Nanobody design against nicotinic acid mononucleotide adenyltransferase

The target is nicotinic acid mononucleotide adenyltransferase from Flavobacteriales.

Target sequence: MRKIVLVLMMLFVGLVYSQEDKKVTYEQKGDLVQATYYYDNGQVEQQGFFKQEKLHGEWKYYNEEGKEIAVGSYNLGKKVGKWTFKNDDSTKEVEYLDGKVINVSEVANSGS

Starting nanobody, numbered sequentially: QVQLVESGGGVVQAGGSLRLSCAASGSVYNIDAMAWYRQAPGNVRRLVAAIKTFSPRTNYEDSVRGRFTISRDNAENTVSLQMNSLKPEDTAIYYCNVRLLPTPSSSGYDSWGQGTQVTVSS

Co-folded model of the target and the binder:
Amino acid sequence: MRKIVLVLMMLFVGLVYSQEDKKVTYEQKGDLVQATYYYDNGQVEQQGFFKQEKLHGEWKYYNEEGKEIAVGSYNLGKKVGKWTFKNDDSTKEVEYLDGKVINVSEVANSGS
Amino acid sequence: QVQLVESGGGVVQAGGSLRLSCAASGSVYNIDAMAWYRQAPGNVRRLVAAIKTFSPRTNYEDSVRGRFTISRDNAENTVSLQMNSLKPEDTAIYYCNVRLLPTPSSSGYDSWGQGTQVTVSS
């Protein structure tokens, strides 16, 4: 049976989330919907916006300890601009134009 | 909608190695996890290994732990499965899987590749 996620437009009552897979909350912010996804331990896993049902604006990603491990932007479902991916050893920067990679660079993290 | 292209299957002698690869394309921005499943003749499809999109968390079936390694590139939405010390019982069709996040208008669901045959001869 397909799980149904109800989108709460213009309302502050009730949270809609999948009981088996992923806890998520949605909040209407003008013409955007802010989505927050959580790990089982209650920490934020990722957060960003939807516009017209597509990923839009800044999206941030975190590990289970709350450390930011990725950040970038979407324009109506397509990655745009600089994306930063971090792990313990390095930071990778990927530049997107209209969803396509146009540059990649990687720098070793200080303190590794 | 996510399209999955699998490669790397084949025939190998017991004790040998294979590397499977799967590239995801299309609406790849809402992938929560990528995984490999396998199905031997007469059996249900079973999880082999899974990896989260933005976390180092992995999960392995007990019978492959220590022999198989799942990995992915965060930037390219590609998942690989390195299979070492292969045994005849590893013979199966291997399927790439992606788990999609829920969106405001849609429940999360899985997307599957076409499968690639791995045959391990004794």

All structures and binding effects here are computed predictions, and experiments might show something different.

Step 1. What does P102S do in the binder's CDR3?

Result: It is predicted to be strongly deleterious. Pro102 rests against target Lys22 and makes a backbone hydrogen bond to target Tyr37, whereas the serine variant cannot be placed reliably on the target. The proline ring may hold the loop in a shape that suits this site.

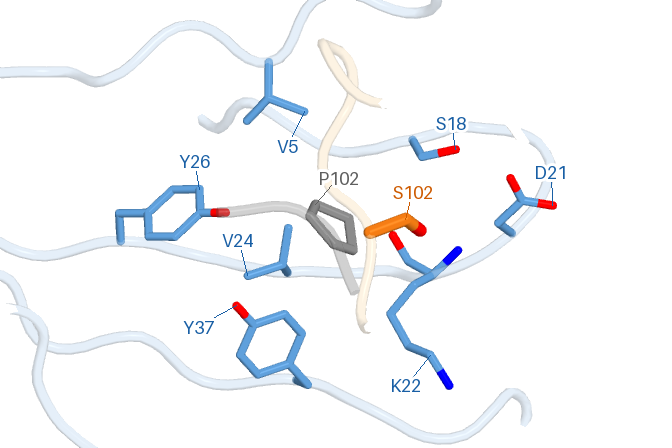
P102S laid onto the parent's pose near target Lys22 and Tyr37, with the old side chain gray, the new one orange and target residues blue. Only one of the repeated predictions is pictured each time, with dashes for its possible hydrogen bonds; the text counts only contacts that most of the models share.

Step 2. How does the CDR3 change S107I fare?

Result: It is predicted to be neutral. Ser107 has no stable partner, and isoleucine only grazes target Gln19, probably burying too little surface to matter. Serine stays.

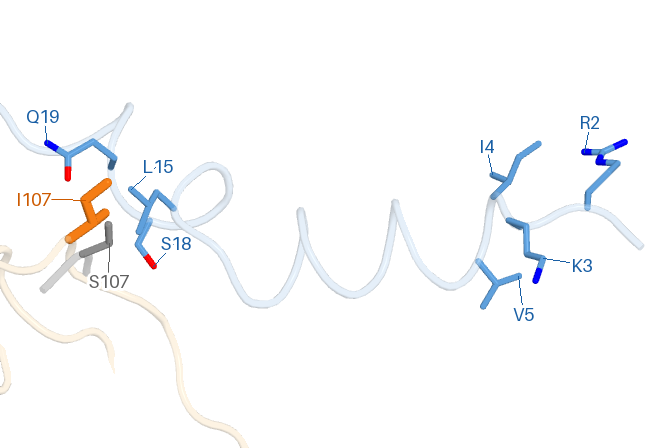
S107I with target Ser18 and Gln19.

Step 3. What is the effect of P102I?

Result: The prediction is strongly deleterious. Proline's contacts with target Lys22 and Tyr37 again give way to an uncertain placement, suggesting that hydrophobicity alone cannot replace the ring.

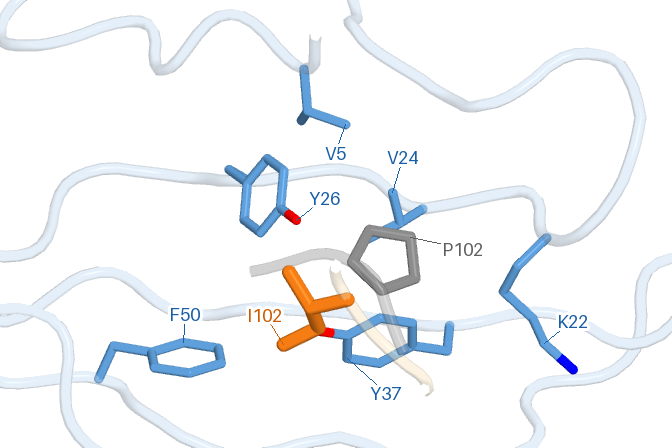
P102I laid onto the parent's pose near target Lys22, Tyr26 and Tyr37.

Step 4. What happens with F54P in CDR2?

Result: This change is predicted to be beneficial. Phe54 lies against target Tyr61, Ala70 and Phe85. Proline keeps Tyr61 and trades the others for target Glu45 and Ile69, while the binder shifts and its Asn30 reaches target Leu55. A compact, rigid ring may let the binder settle better. The F54P variant becomes the parent sequence.

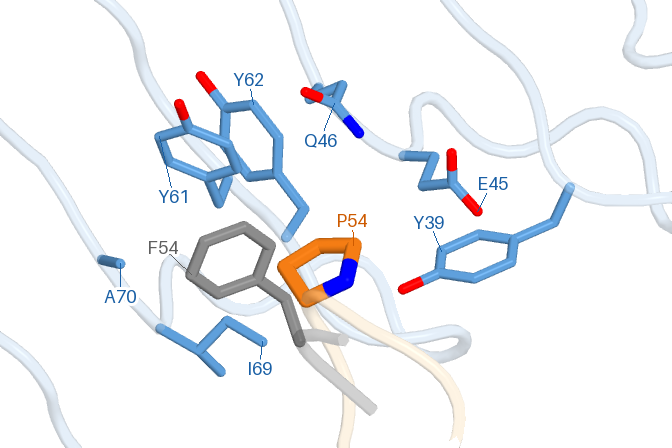
F54P with target Glu45, Tyr61, Ile69 and Ala70.

Step 5. What does L101M do in CDR3?

Result: A neutral effect is predicted. Methionine keeps leucine's packing against target Lys22 and Tyr37 and adds target Gln46, while binder Val28 meets target Gly77. The extra contacts bring no clear gain, so leucine stays.

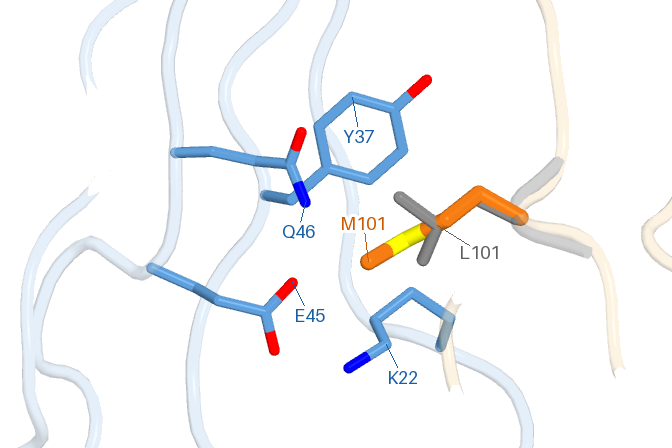
L101M with target Lys22, Tyr37 and Gln46.

Step 6. How does P102W compare with the parent sequence?

Result: It is predicted to be strongly deleterious. Pro102 now sits against both target Lys22 and Tyr37 and retains its backbone hydrogen bond. Tryptophan yields no dependable binding arrangement, plausibly because it removes the backbone constraint while adding considerable bulk.

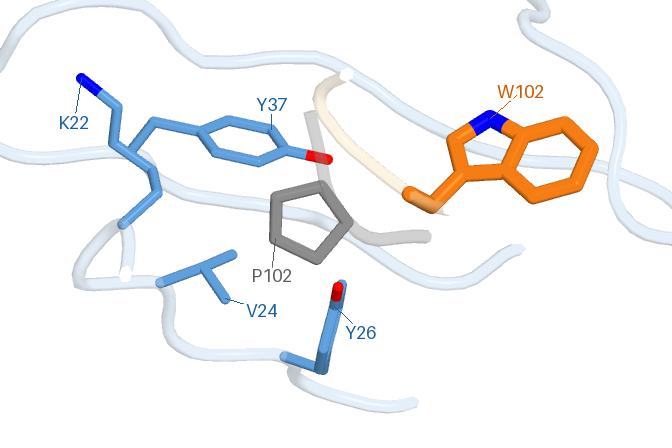
P102W laid onto the parent's pose near target Lys22 and Tyr37.

Step 7. What follows from S105K in CDR3?

Result: The prediction is beneficial. Lysine keeps the backbone hydrogen bond to target Glu53 and replaces serine's other hydrogen bond to it with packing. Its positive charge may suit this acidic neighbor, although no salt bridge appears between them. Elsewhere, binder Ser55 and Thr103 gain hydrogen bonds to target Glu64 and Glu53, respectively, and binder Asp73 gains a salt bridge to target Lys92. The parent sequence now carries F54P/S105K.

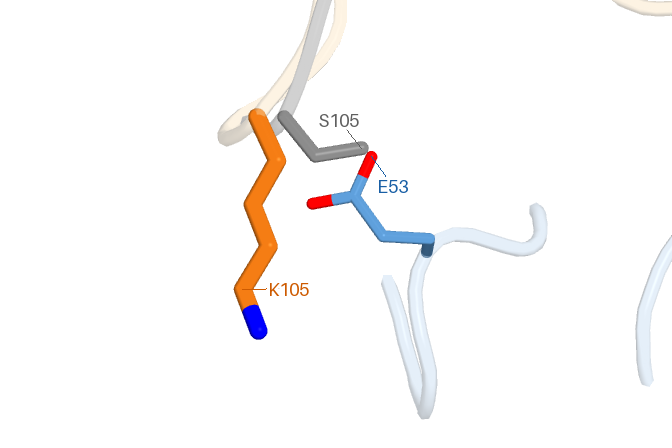
S105K with target Glu53.

Step 8. What does the CDR3 change P104V do?

Result: It is predicted to be strongly deleterious. Pro104 nestles against target Tyr26, Val33, Phe50 and Glu53, of which valine keeps only Tyr26. The binder moves, separating its Asn30 from target Leu55 and its Pro54 from target Glu45 and Ile69. Proline's fit in this largely hydrophobic patch may help orient the whole nanobody.

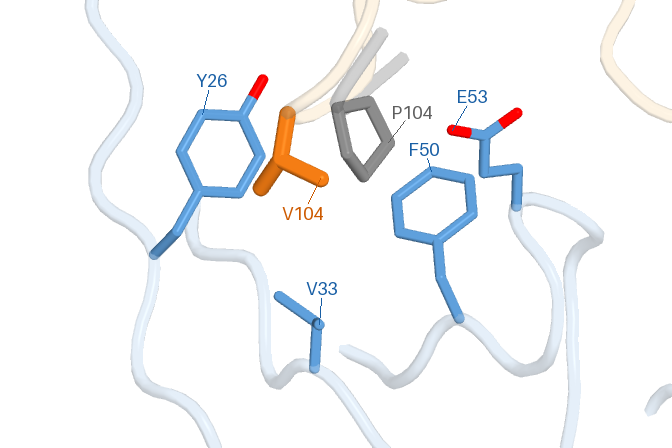
P104V with target Tyr26, Val33, Phe50 and Glu53.

Step 9. How does D32N in CDR1 affect the design?

Result: Removing this charge is predicted to be strongly deleterious. Asp32 forms a salt bridge with target Lys22, despite lying near the like-charged target Glu45. Asparagine instead hydrogen-bonds to target Gln46, and the binder shifts, losing the same Asn30 and Pro54 contacts as in step 8. The salt bridge seems to outweigh any repulsion.

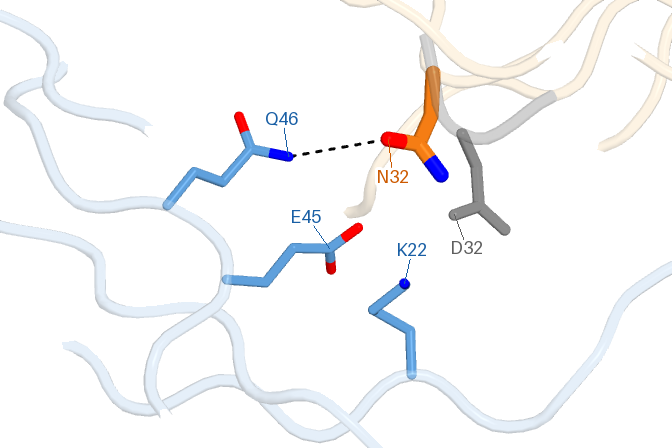
D32N with target Lys22, Glu45 and Gln46.

Step 10. What happens with P54L in CDR2?

Result: A strongly deleterious effect is predicted. Leucine keeps target Tyr61 but exchanges target Glu45 and Ile69 for Phe85, resembling the original phenylalanine. In the altered pose, binder Asn30 leaves target Leu55, and binder Ser55 leaves target Asn63 and Glu64. Larger hydrophobic residues appear to seat this loop less well than proline.

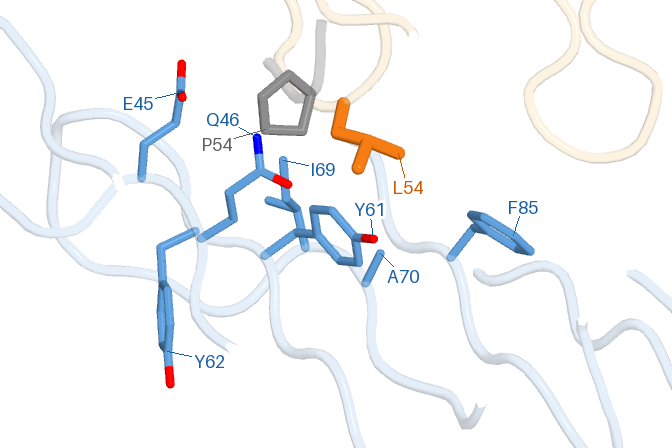
P54L with target Glu45, Tyr61, Ile69 and Phe85.

Step 11. What is the effect of L101Y in CDR3?

Result: It is predicted to be strongly deleterious. Tyrosine retains leucine's contacts with target Lys22 and Tyr37 and adds packing and hydrogen bonds with target Glu45 and Gln46. Binder Lys52 gains a salt bridge to target Glu45, while binder Pro104 loses contact with target Glu53. These contacts, mostly gains, do not explain the outcome.

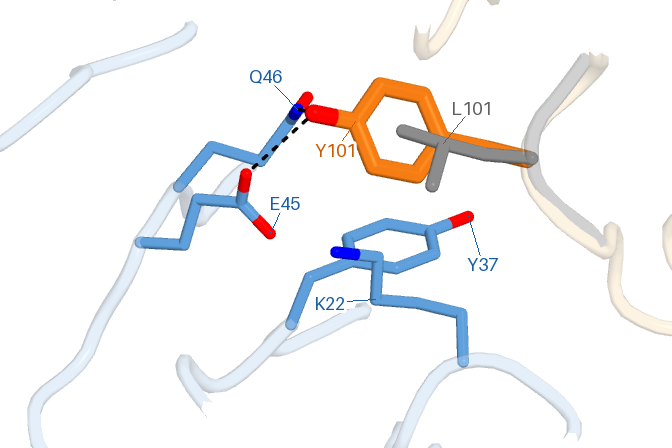
L101Y with target Lys22, Tyr37, Glu45 and Gln46.

Step 12. How does K105N fare?

Result: This change is predicted to be deleterious. Asparagine still touches target Glu53 and hydrogen-bonds to it, but lysine's backbone bond is gone. As the binder shifts, its Thr103 and Pro104 lose their contacts with that glutamate, and its Ser55 loses the bond to target Glu64. Lysine's length or charge may support this wider network.

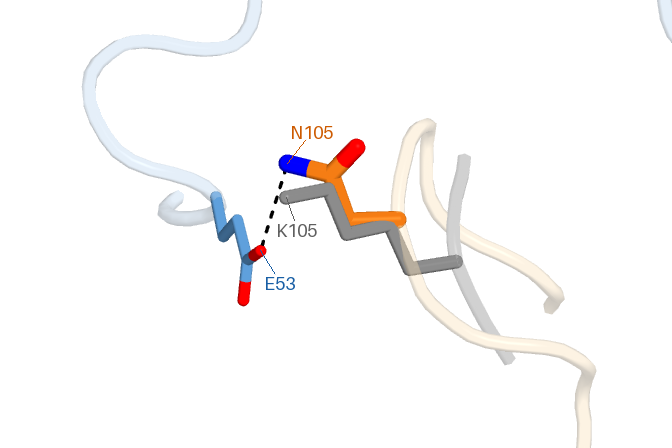
K105N with target Glu53.

Step 13. What does S55K do in CDR2?

Result: The prediction is strongly deleterious. Ser55 lies against target Asn63 and hydrogen-bonds to target Glu64, but the lysine variant has no reliable placement. Although a positive charge might seem to suit a nearby glutamate, this spot may have room only for a small residue.

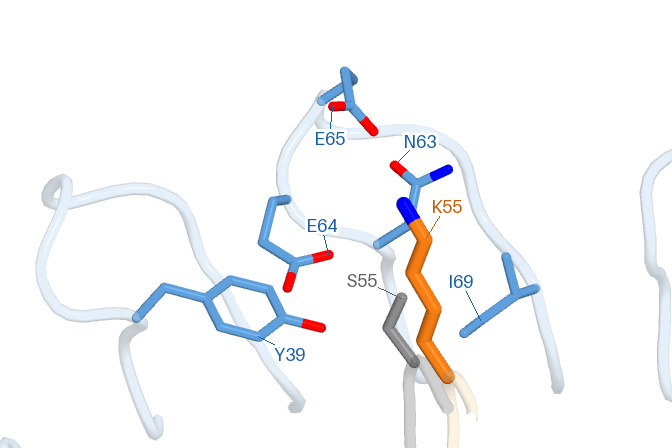
S55K laid onto the parent's pose near target Asn63, Glu64 and Glu65.

Step 14. What follows from P102K in CDR3?

Result: It is predicted to be deleterious. Lysine keeps the backbone hydrogen bond to target Tyr37 and adds one to target Tyr26, but loses proline's packing. The binder repositions, with its Tyr29 meeting target Lys54 and its Asn30 bonding to the backbone of target Glu53 and Leu55. Meanwhile, binder Pro54 leaves target Glu45 and Ile69, and binder Ser55 leaves target Asn63. The new contacts may partly offset losing the ring, making this milder than the other replacements of Pro102.

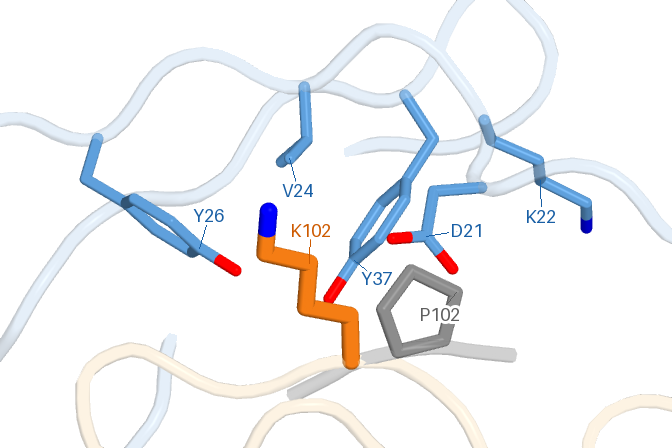
P102K with target Lys22, Tyr26 and Tyr37.

Step 15. How does K105P affect the design?

Result: A strongly deleterious effect is predicted. Lys105 has packing and a backbone hydrogen bond with target Glu53, whereas the proline variant finds no convincing position. Proline lacks a backbone NH and restricts loop shape, either of which could disrupt that pairing.

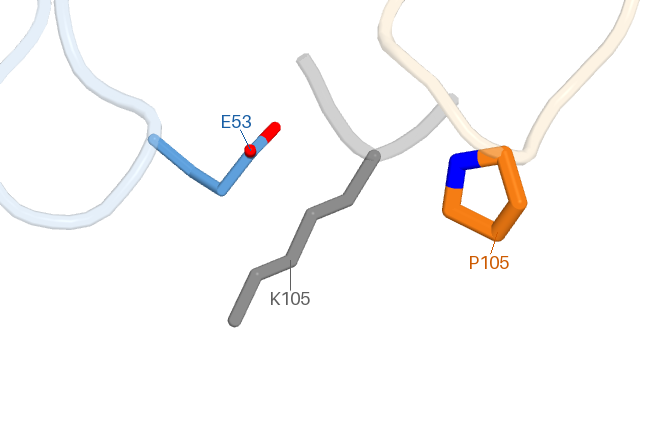
K105P laid onto the parent's pose near target Glu53.

Step 16. What happens with P54K in CDR2?

Result: It is predicted to be strongly deleterious. Proline's packing against target Glu45, Tyr61 and Ile69 gives way to a complex that cannot be modelled with confidence. Together with phenylalanine and leucine, this suggests that compact shape matters more here than hydrophobic bulk or complementary charge.

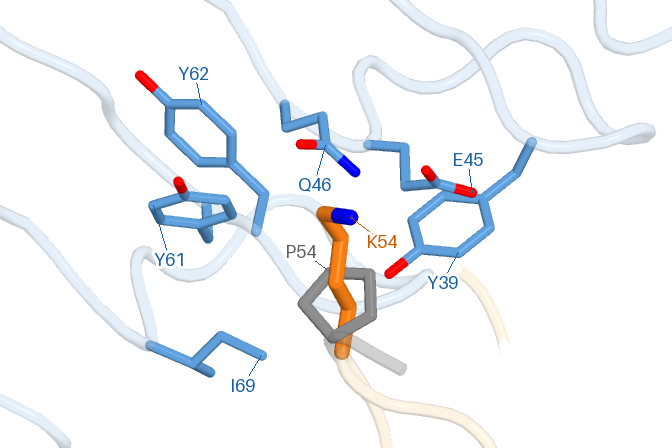
P54K laid onto the parent's pose near target Glu45, Tyr61 and Ile69.

The best design overall carries F54P/S105K. The pair is predicted to be strongly beneficial relative to the start, though confidence in the modelled interface is only moderate.

Final sequence: QVQLVESGGGVVQAGGSLRLSCAASGSVYNIDAMAWYRQAPGNVRRLVAAIKTPSPRTNYEDSVRGRFTISRDNAENTVSLQMNSLKPEDTAIYYCNVRLLPTPKSSGYDSWGQGTQVTVSS

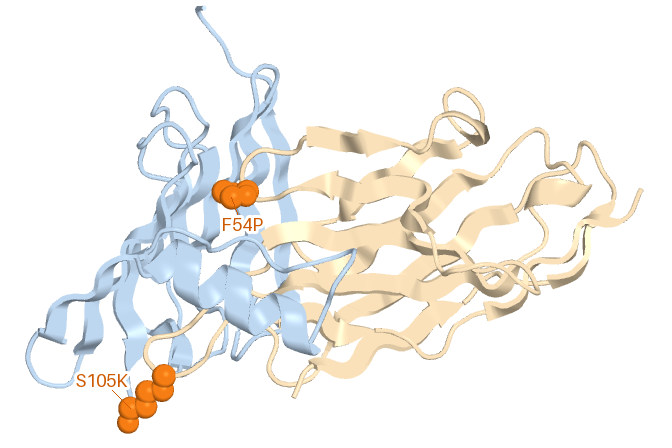
The whole final complex, with the target pale blue, the binder pale orange and the F54P/S105K side chains as orange spheres.

For this target, the predictions favor a binder whose CDR3 keeps Pro102 against target Lys22 and Tyr37, and Pro104 against target Tyr26, Val33 and Phe50. They favor leucine or methionine at binder position 101, with Thr103 and Lys105 engaging target Glu53. In the other loops, they favor negatively charged Asp32 opposite target Lys22, compact Pro54 against target Tyr61 and Ile69, and small, polar Ser55 beside target Glu64.

They disfavor replacing any of these prolines, neutralizing Asp32, or giving the binder tyrosine at 101, lysine at 55, or asparagine or proline at 105. Neither extra contacts nor a nearby opposite charge is enough to ensure better predicted binding.